The target is a DUF982 domain-containing protein from Mesorhizobium: MRDEQFDVPVTIESERTGRRLSVTRTVQAASLLVDKWPNEKRGPKYRAALKAMMDAMEQRRAVGTARRAFTAAAKEAHVFVREGRR

The starting antibody Fv, with VH and VL each numbered sequentially: VH: QVQLQQSGAELVRPGTSVKVSCKASGYTFTDYKMQWIKQRPGQGLEWIGVILPEYGYTDYNANFKGKATLTADKSSSIVYMQLSSLTSDDSAVYFCARDALYLQIPADYWGQGTTLTVSS VL: DVVMTQTPLSLPVSLGDQASISCSSSQSLLDVFDDNELHWYLQKPGQSPKLLIYKASNRASGVPDRFSGSGSGTYFTLKISRVEAEDLGVYFCSQGEQRPFTFGGGTKLEIK

Backbone model:
């Protein structure tokens, strides 16, 4: 499994406290999806992001495609802030 | 009933490799991730890494990169851990532990442990 | 790596006593989804660890209600309201916030 940098950062935010996290790498995104993502937020976009991220780390999918899938999962979970700088 | 049955104790020489197995039963194997943990006598617990059998996803503690390799056989519901280039520091009890992916309950069931002794 | 510090290292008790074990972390264990990724395990002699408390305060299935967990951020406590013989062993805290996941050094709960 290879750790790759996203083409742009994806910023996510805690719903309760507003704490922000900049997600910049495939292994970082995968660990959030695998370890942290709440069960009630695991819809179709989550499942697509998990698969896309795994495929990208195995070099079967473009990193930019996986990053966009992660963005969609973050929107589905209502934690998305932005892609890119500020 | 959930069970994680690990392979038996190993006595091996330095510089060799060993493969420890963890056979899962009583649950849907591909719905859970599997962690591996090392415990040396009188020492704390050390996380080795994780495997997600459905996808073959693995990640490792940096201290075990190049030392440990995790694989899974979905058809038999077995996770394997191979340890290479063994030294006396590798002598320990090794546990597999599953995490409930859907419920986010970490390490809710543990195997019985596999004792590895590396001696010259 | 997140350093987990447990106190005390040894806790002698009489059966029926209340016991309290503390765990602190070098970084906050509160994740971006507002869960504290702090977990408690009991390892009895010759056995594998058993999950007691996950995400700071949730009792695992089959764990008696005399066990309770509390805390947030960097400081956490496990309490046993009345110690029974089956509770003796080594207690570990662990963090699941940041890889590599790490464990406290353990607290041995033993008879005076």
């Amino acid at each position: 499994m290879r750790d790759e940098q996203f083409d742009v950062p994806v910023t996510i935010e805690s719903e309760r406290t507003g704490r922000r996290l900049s997600v910049t790498r495939t292994v970082q995104a995968a660990s959030l999806l695998v370890d942290k993502w709440p069960n009630e937020k695991r819809g179709p976009k989550y499942r697509a992001a998990l698969k896309a991220m795994m495929d990208a780390m195995e070099q079967r999918r473009a990193v930019g495609t996986a990053r966009r899938a992660f963005t969609a999962a973050a929107k589905e979970a209502h934690v998305f802030v932005r892609e890119g700088r500020r | 009933q959930v069970q994680l049955q690990q392979s038996g104790a190993e006595l091996v020489r330095p510089g060799t490799s060993v493969k420890v197995s963890c056979k899962a039963s009583g649950y849907t194997f591909t719905d859970y991730k599997m962690q591996w943990i090392k415990q040396r006598p009188g020492q704390g617990l050390e996380w080795i890494g994780v495997i997600l059998p459905e996808y073959g996803y693995t990640d490792y503690n940096a201290n075990f990169k190049g030392k440990a390799t995790l694989t899974a056989d979905k058809s038999s519901s077995i996770v394997y851990m191979q340890l290479s280039s063994l030294t006396s520091d590798d002598s320990a009890v090794y546990f597999c532990a599953r995490d409930a992916l859907y419920l986010q309950i970490p390490a809710d069931y543990w195997g019985q442990g596999t004792t590895l002794t590396v001696s010259s | 790596d997140v350093v987990m510090t447990q106190t005390p290292l040894s806790l002698p008790v009489s059966l029926g006593d209340q016991a309290s074990i503390s765990c602190s972390s070098s970084q906050s264990l509160l994740d971006v989804f507002d869960d504290n990724e702090l977990h408690w395990y009991l390892q009895k002699p010759g056995q594998s660890p058993k999950l007691l408390i996950y995400k700071a305060s949730n009792r695992a299935s089959g764990v008696p209600d005399r066990f309770s967990g509390s805390g947030s951020g960097t400081y956490f406590t496990l309490k046993i309201s009345r110690v029974e013989a089956e509770d003796l062993g080594v207690y570990f805290c662990s963090q699941g916030e940041q890889r590599p996941f790490t464990f406290g050094g353990g607290t041995k709960l033993e008879i005076k």

All structures and binding effects here are model predictions, so experiments might show something different.

VH Y55 rests against the target's helix residues L50 and M54. If the Y55W mutant were built, would it beat the starting design, our first baseline? Probably not; they are predicted to be even. Tryptophan keeps target M54 and trades L50 for K51, suggesting that either ring suits this surface. The baseline keeps its tyrosine.

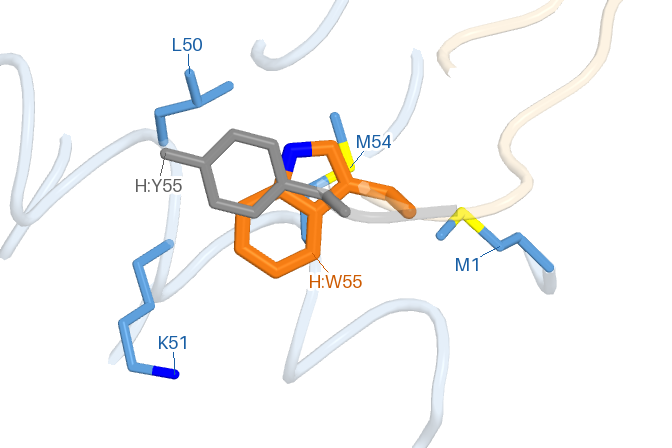
VH Y55W, with the old side chain gray, the new one orange, and target M1, L50, K51 and M54 blue. Throughout, dashed lines are the polar contacts of just the one model drawn; the text follows the consensus of the predictions, so the two can differ.

VH K33 forms a salt bridge with target D35, touches V34 and hydrogen-bonds to its backbone, while the VL L30 backbone bonds to target R19. Were the binder to carry VH K33N and VL L30A, how would it fare? Likely worse than the baseline. No reliable complex emerges; losing the charge pair may matter, but the mutations cannot be judged separately.

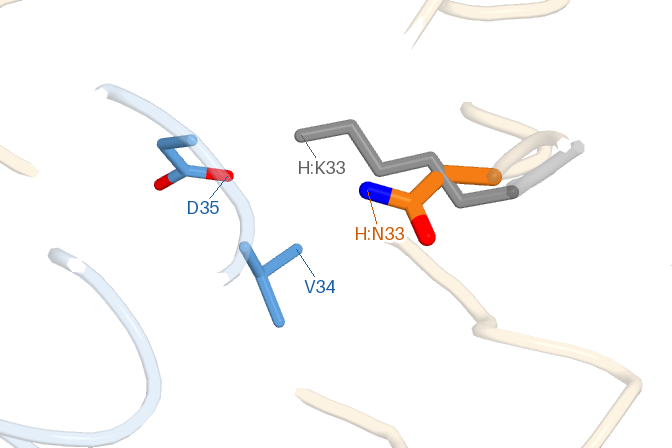
VH K33N beside target V34 and D35.

VL D34 hydrogen-bonds to target S14 and the R16 backbone, and lies against R16. Does D34Q leave the target bound more firmly? No, far less firmly, by prediction. Its contacts are uncertain, but glutamine may fail to reproduce the geometry of those bonds.

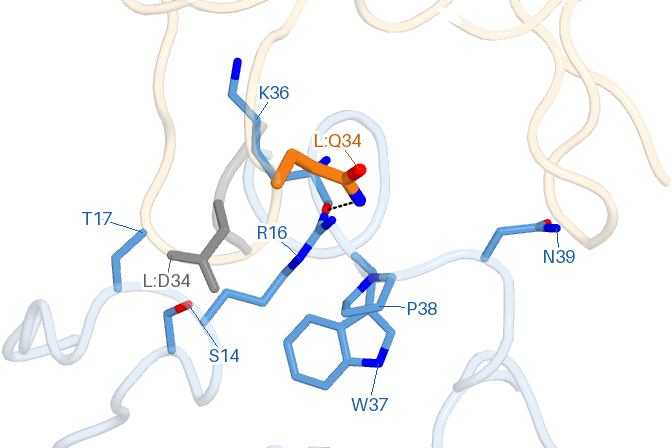
VL D34Q near target S14, R16, T17 and K36 to N39.

VL V32 nestles against the target's strand residues I12 and S14. Would V32Y hurt binding? Yes, it is predicted to hurt badly. There is no dependable structure to inspect, though the ring may be too bulky for valine's niche.

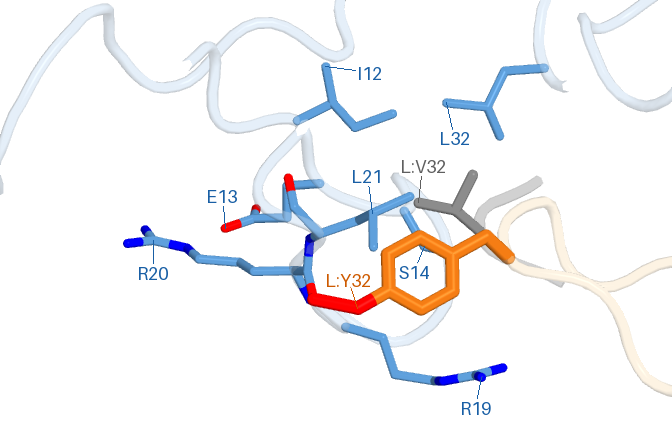
VL V32Y among target I12, S14, R19 and L21.

VL G96 only grazes target K36. Does the G96K mutant bind more tightly or more loosely than the baseline? Neither; it is expected to bind about as well, and is not kept. The lysine also just brushes target K36, and VL E37 loses its contact there, apparently at little cost.

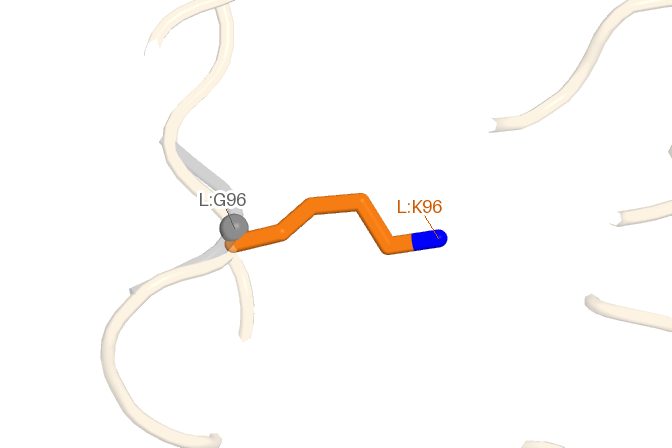
VL G96K, with no target residue close enough to draw.

Suppose VL D34P replaced the aspartate that bonds to target S14 and R16: would it beat the baseline? Probably not; it is predicted to fall short. The bound arrangement is unclear, but proline has no hydrogen-bonding side chain and could also distort the loop.

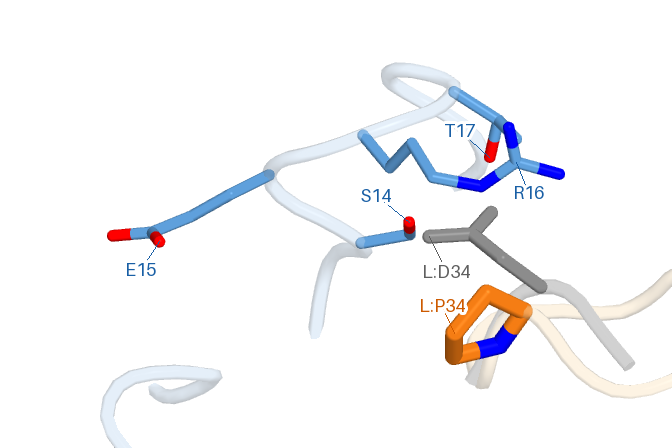
VL D34P beside target S14 to T17.

How would the binder fare with VL D34R, which reverses the charge facing target S14 and R16? Likely far worse than the baseline. The model cannot place it reliably; a long, positive side chain may sit poorly beside the target's arginine.

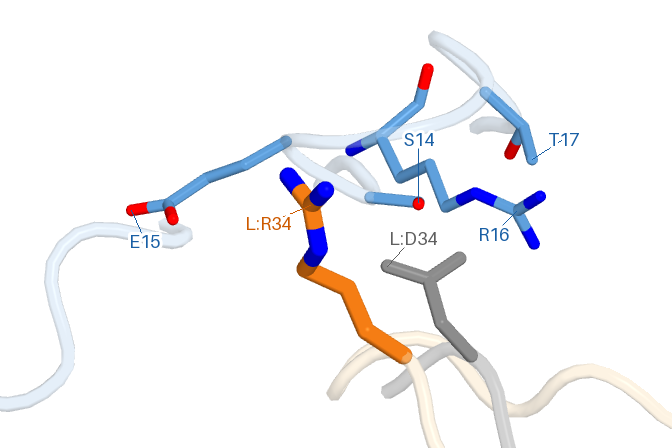
VL D34R beside target S14 to T17.

Does VL V32W, replacing the valine against target I12 and S14, give a firmer hold? No, the predicted hold is much weaker. The contacts are unresolved, but both large aromatics tried here do badly, which suggests limited room.

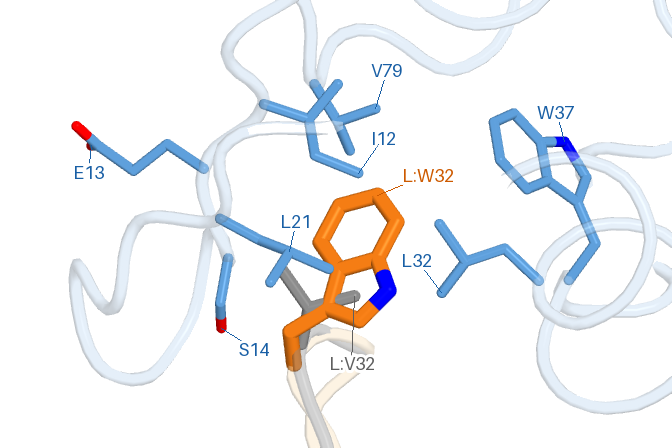
VL V32W among target I12, S14, L21, W37 and V79.

VH Y57 lies across target M1, M54 and M57. Would Y57I hurt how the binder sticks? Yes, the computed loss is large. No trustworthy complex results, but methionines pair well with aromatic rings, and isoleucine probably covers this patch less well.

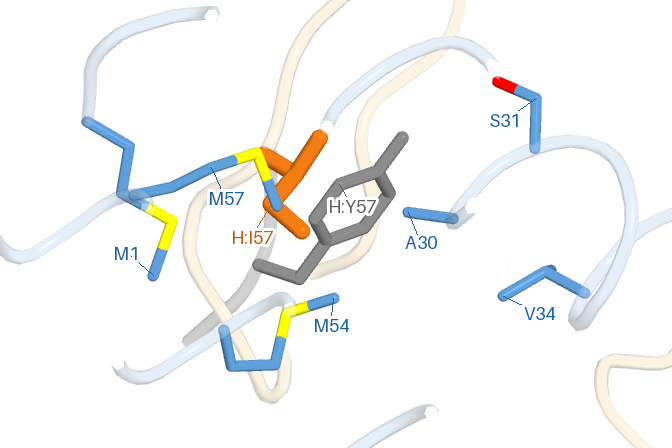
VH Y57I near target M1, V34, M54 and M57.

Pairing VH Y57I with VL D34T changes both the ring on the target's methionines and the aspartate at target S14 and R16. Is binding tighter or looser? Much looser, the model predicts, with no settled arrangement. Y57I is already very costly alone, so threonine's effect is unknown.

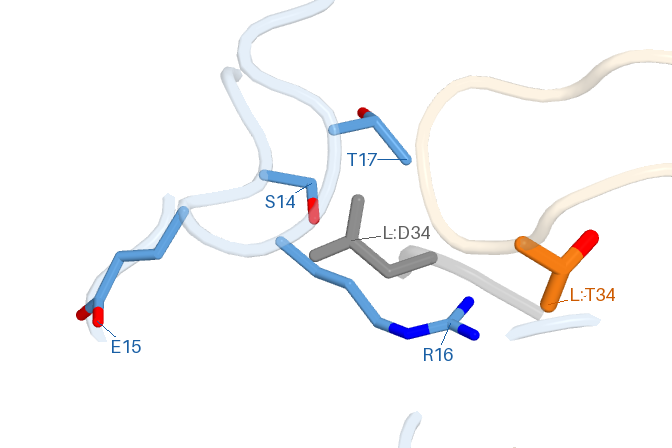
VL D34T beside target S14 to T17.

VL F33 fits against target K36, W37, P38 and V79, while VH Y57 covers the methionines. Would a mutant with VH Y57K and VL F33L beat the baseline? Probably not; it is predicted to fall far short. Its contacts are uncertain, and losing either ring, or both, could be responsible.

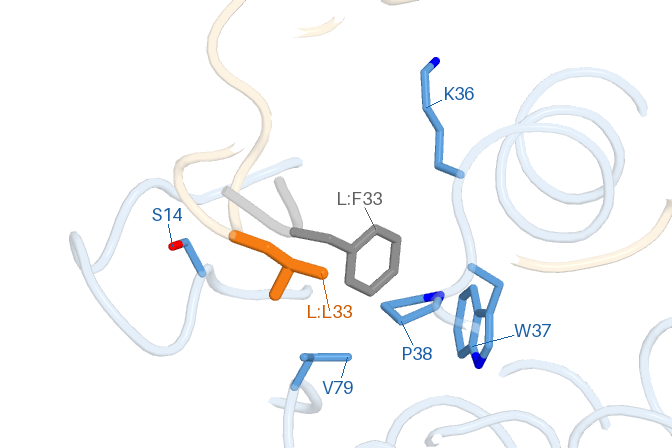
VL F33L, overlaid on the baseline complex, with target S14, K36, W37, P38 and V79.

VL E37 leans on target K36. Were the binder to carry E37Q, how would it fare? Likely better, and this mutant becomes the baseline. Glutamine only skims target D35 and K36, so added contact does not explain the gain. Removing a negative charge near target D35 may ease repulsion.

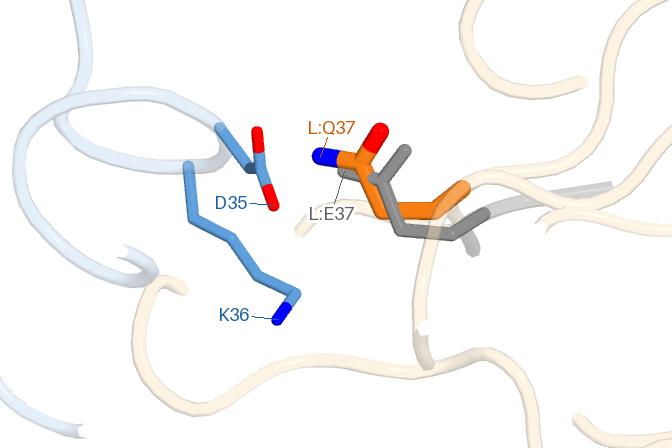
VL E37Q beside target D35 and K36.

VH Y57 spans target M1, M54 and M57, and the VH L101 backbone bonds to target R42. Do Y57V and L101F together hold the target more firmly? No, less firmly, by prediction. Valine keeps target M1 and M54 but loses M57, while phenylalanine retains the backbone bond and reaches target V34 and L50. VH D59 also gains target M1, and VL V32 loses target L21. The missing tyrosine may outweigh the additions, though neither mutation is tested alone.

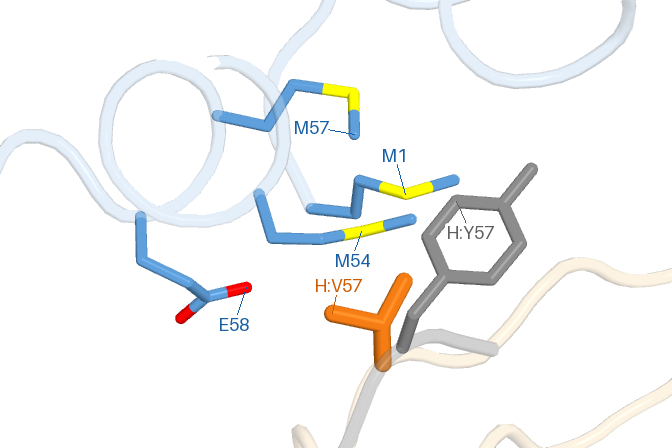
VH Y57V near target M1, M54, M57 and E58.

VH Y102 bonds through its backbone to target N39. Would Y102F hurt binding? No, the model expects no real effect, and the baseline stands. Phenylalanine makes only light contact with target N39, R42 and Y46, and the tyrosine hydroxyl seems dispensable.

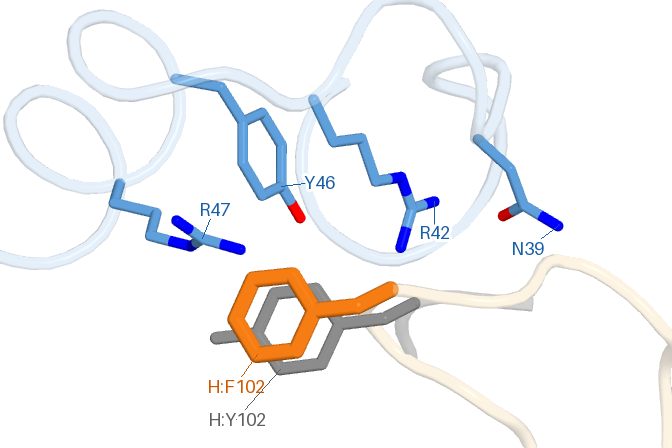
VH Y102F near target N39, R42, Y46 and R47.

VH Q104 bonds to the backbone of target K36 and W37 and touches W37 and P38, whereas VL D35 has no lasting target contact. Does a mutant with VH Q104K and VL D35Y bind more tightly or more loosely? More tightly, it is predicted, and both mutations join the baseline. The tyrosine rests on target P38 and hydrogen-bonds to E40. The lysine merely brushes target N39, and VH L101 loses its bond to target R42. The new ring may help, as may a less negative binder near target E40, but neither mutation can take sole credit.

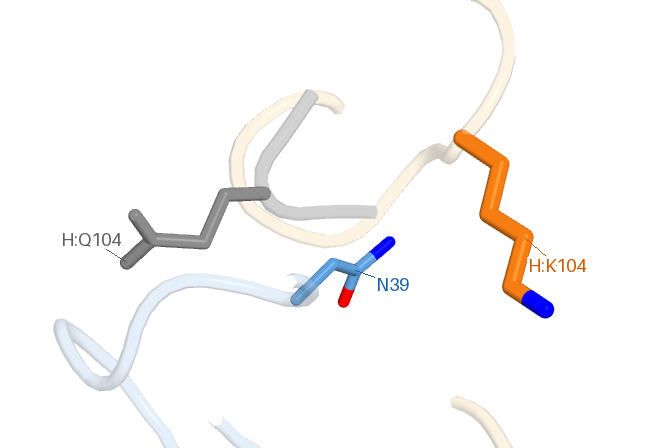
VH Q104K beside target N39, with the earlier binder overlaid on the mutant complex.

VL D34 now hydrogen-bonds to target S14 and T17 and the backbone of E15 to T17, and touches S14 and R16. If D34H were built, would it beat the baseline? Most likely yes, says the model, and it is carried forward. Histidine bonds to target R16 and lies against R16 and T17. VH L101 regains its bond to target R42 and meets L50, while VH K33 exchanges its packing on target V34 and salt bridge with D35 for a bond to the V34 backbone. A compact polar ring may suit this loop better than glutamine, proline or arginine, although those are tested on an earlier baseline.

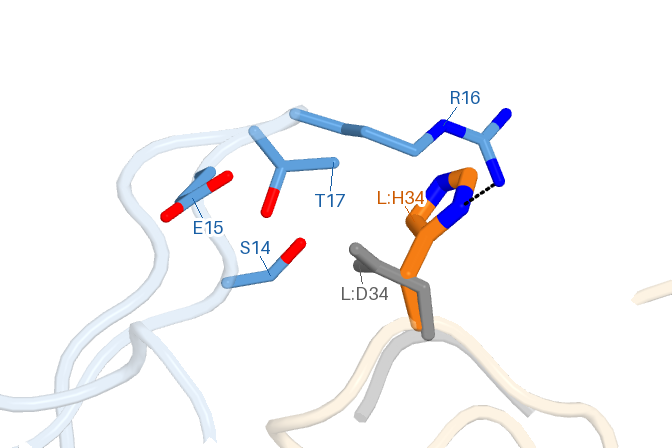
VL D34H beside target S14 to T17.

The VH L103 backbone bonds to target N39. How would the binder fare with L103S? Likely far worse than the baseline. That bond survives, but VL V32 loses its backbone pairing with target S14. The local contacts do not explain the drop; leucine may help hold the binding loops in shape.

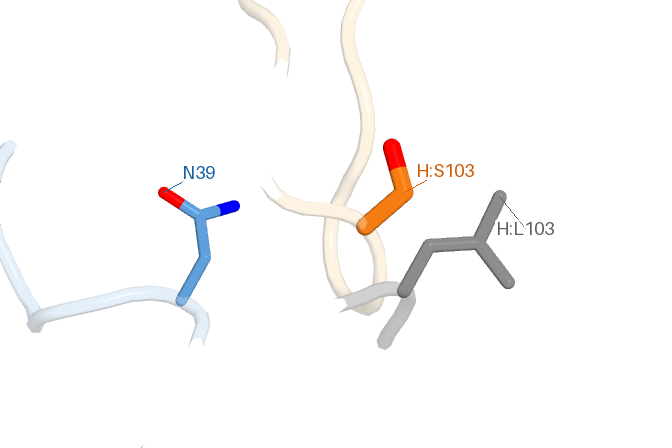
VH L103S beside target N39.

Which design comes out best? It carries VH Q104K with VL D34H, D35Y and E37Q, has a confidently modelled interface, and is predicted to bind far better than the start: VH: QVQLQQSGAELVRPGTSVKVSCKASGYTFTDYKMQWIKQRPGQGLEWIGVILPEYGYTDYNANFKGKATLTADKSSSIVYMQLSSLTSDDSAVYFCARDALYLKIPADYWGQGTTLTVSS VL: DVVMTQTPLSLPVSLGDQASISCSSSQSLLDVFHYNQLHWYLQKPGQSPKLLIYKASNRASGVPDRFSGSGSGTYFTLKISRVEAEDLGVYFCSQGEQRPFTFGGGTKLEIK

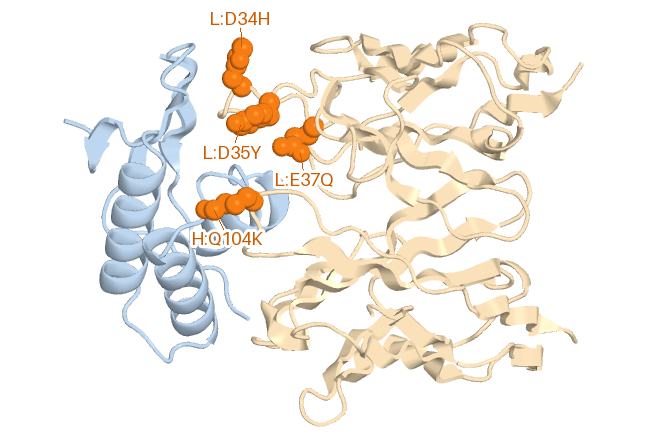
The whole final complex, with the target pale blue, the binder pale orange and the mutated side chains as orange spheres.

What does this target want from a binder? The predictions favor aromatic cover for its hydrophobic patch: tyrosine at VH 57 over target M1, M54 and M57, and tyrosine or tryptophan at VH 55. They favor keeping leucine at VH 103, in a loop whose backbone bonds to target N39 and R42.

In VL, they favor a compact V32 against target I12 and L21, with F33 beside target W37 and P38, histidine at 34 against target R16 and T17, and neutral glutamine at 37. VL Y35 and VH K104 are favored as a pair near target E40. VL E97 and R99 form salt bridges with target K36 and D35, respectively, though no mutant tests them.

The predictions argue against large aromatics at VL 32, against glutamine, proline or arginine at VL 34, against serine at VH 103, and against giving up the ring at VH 57.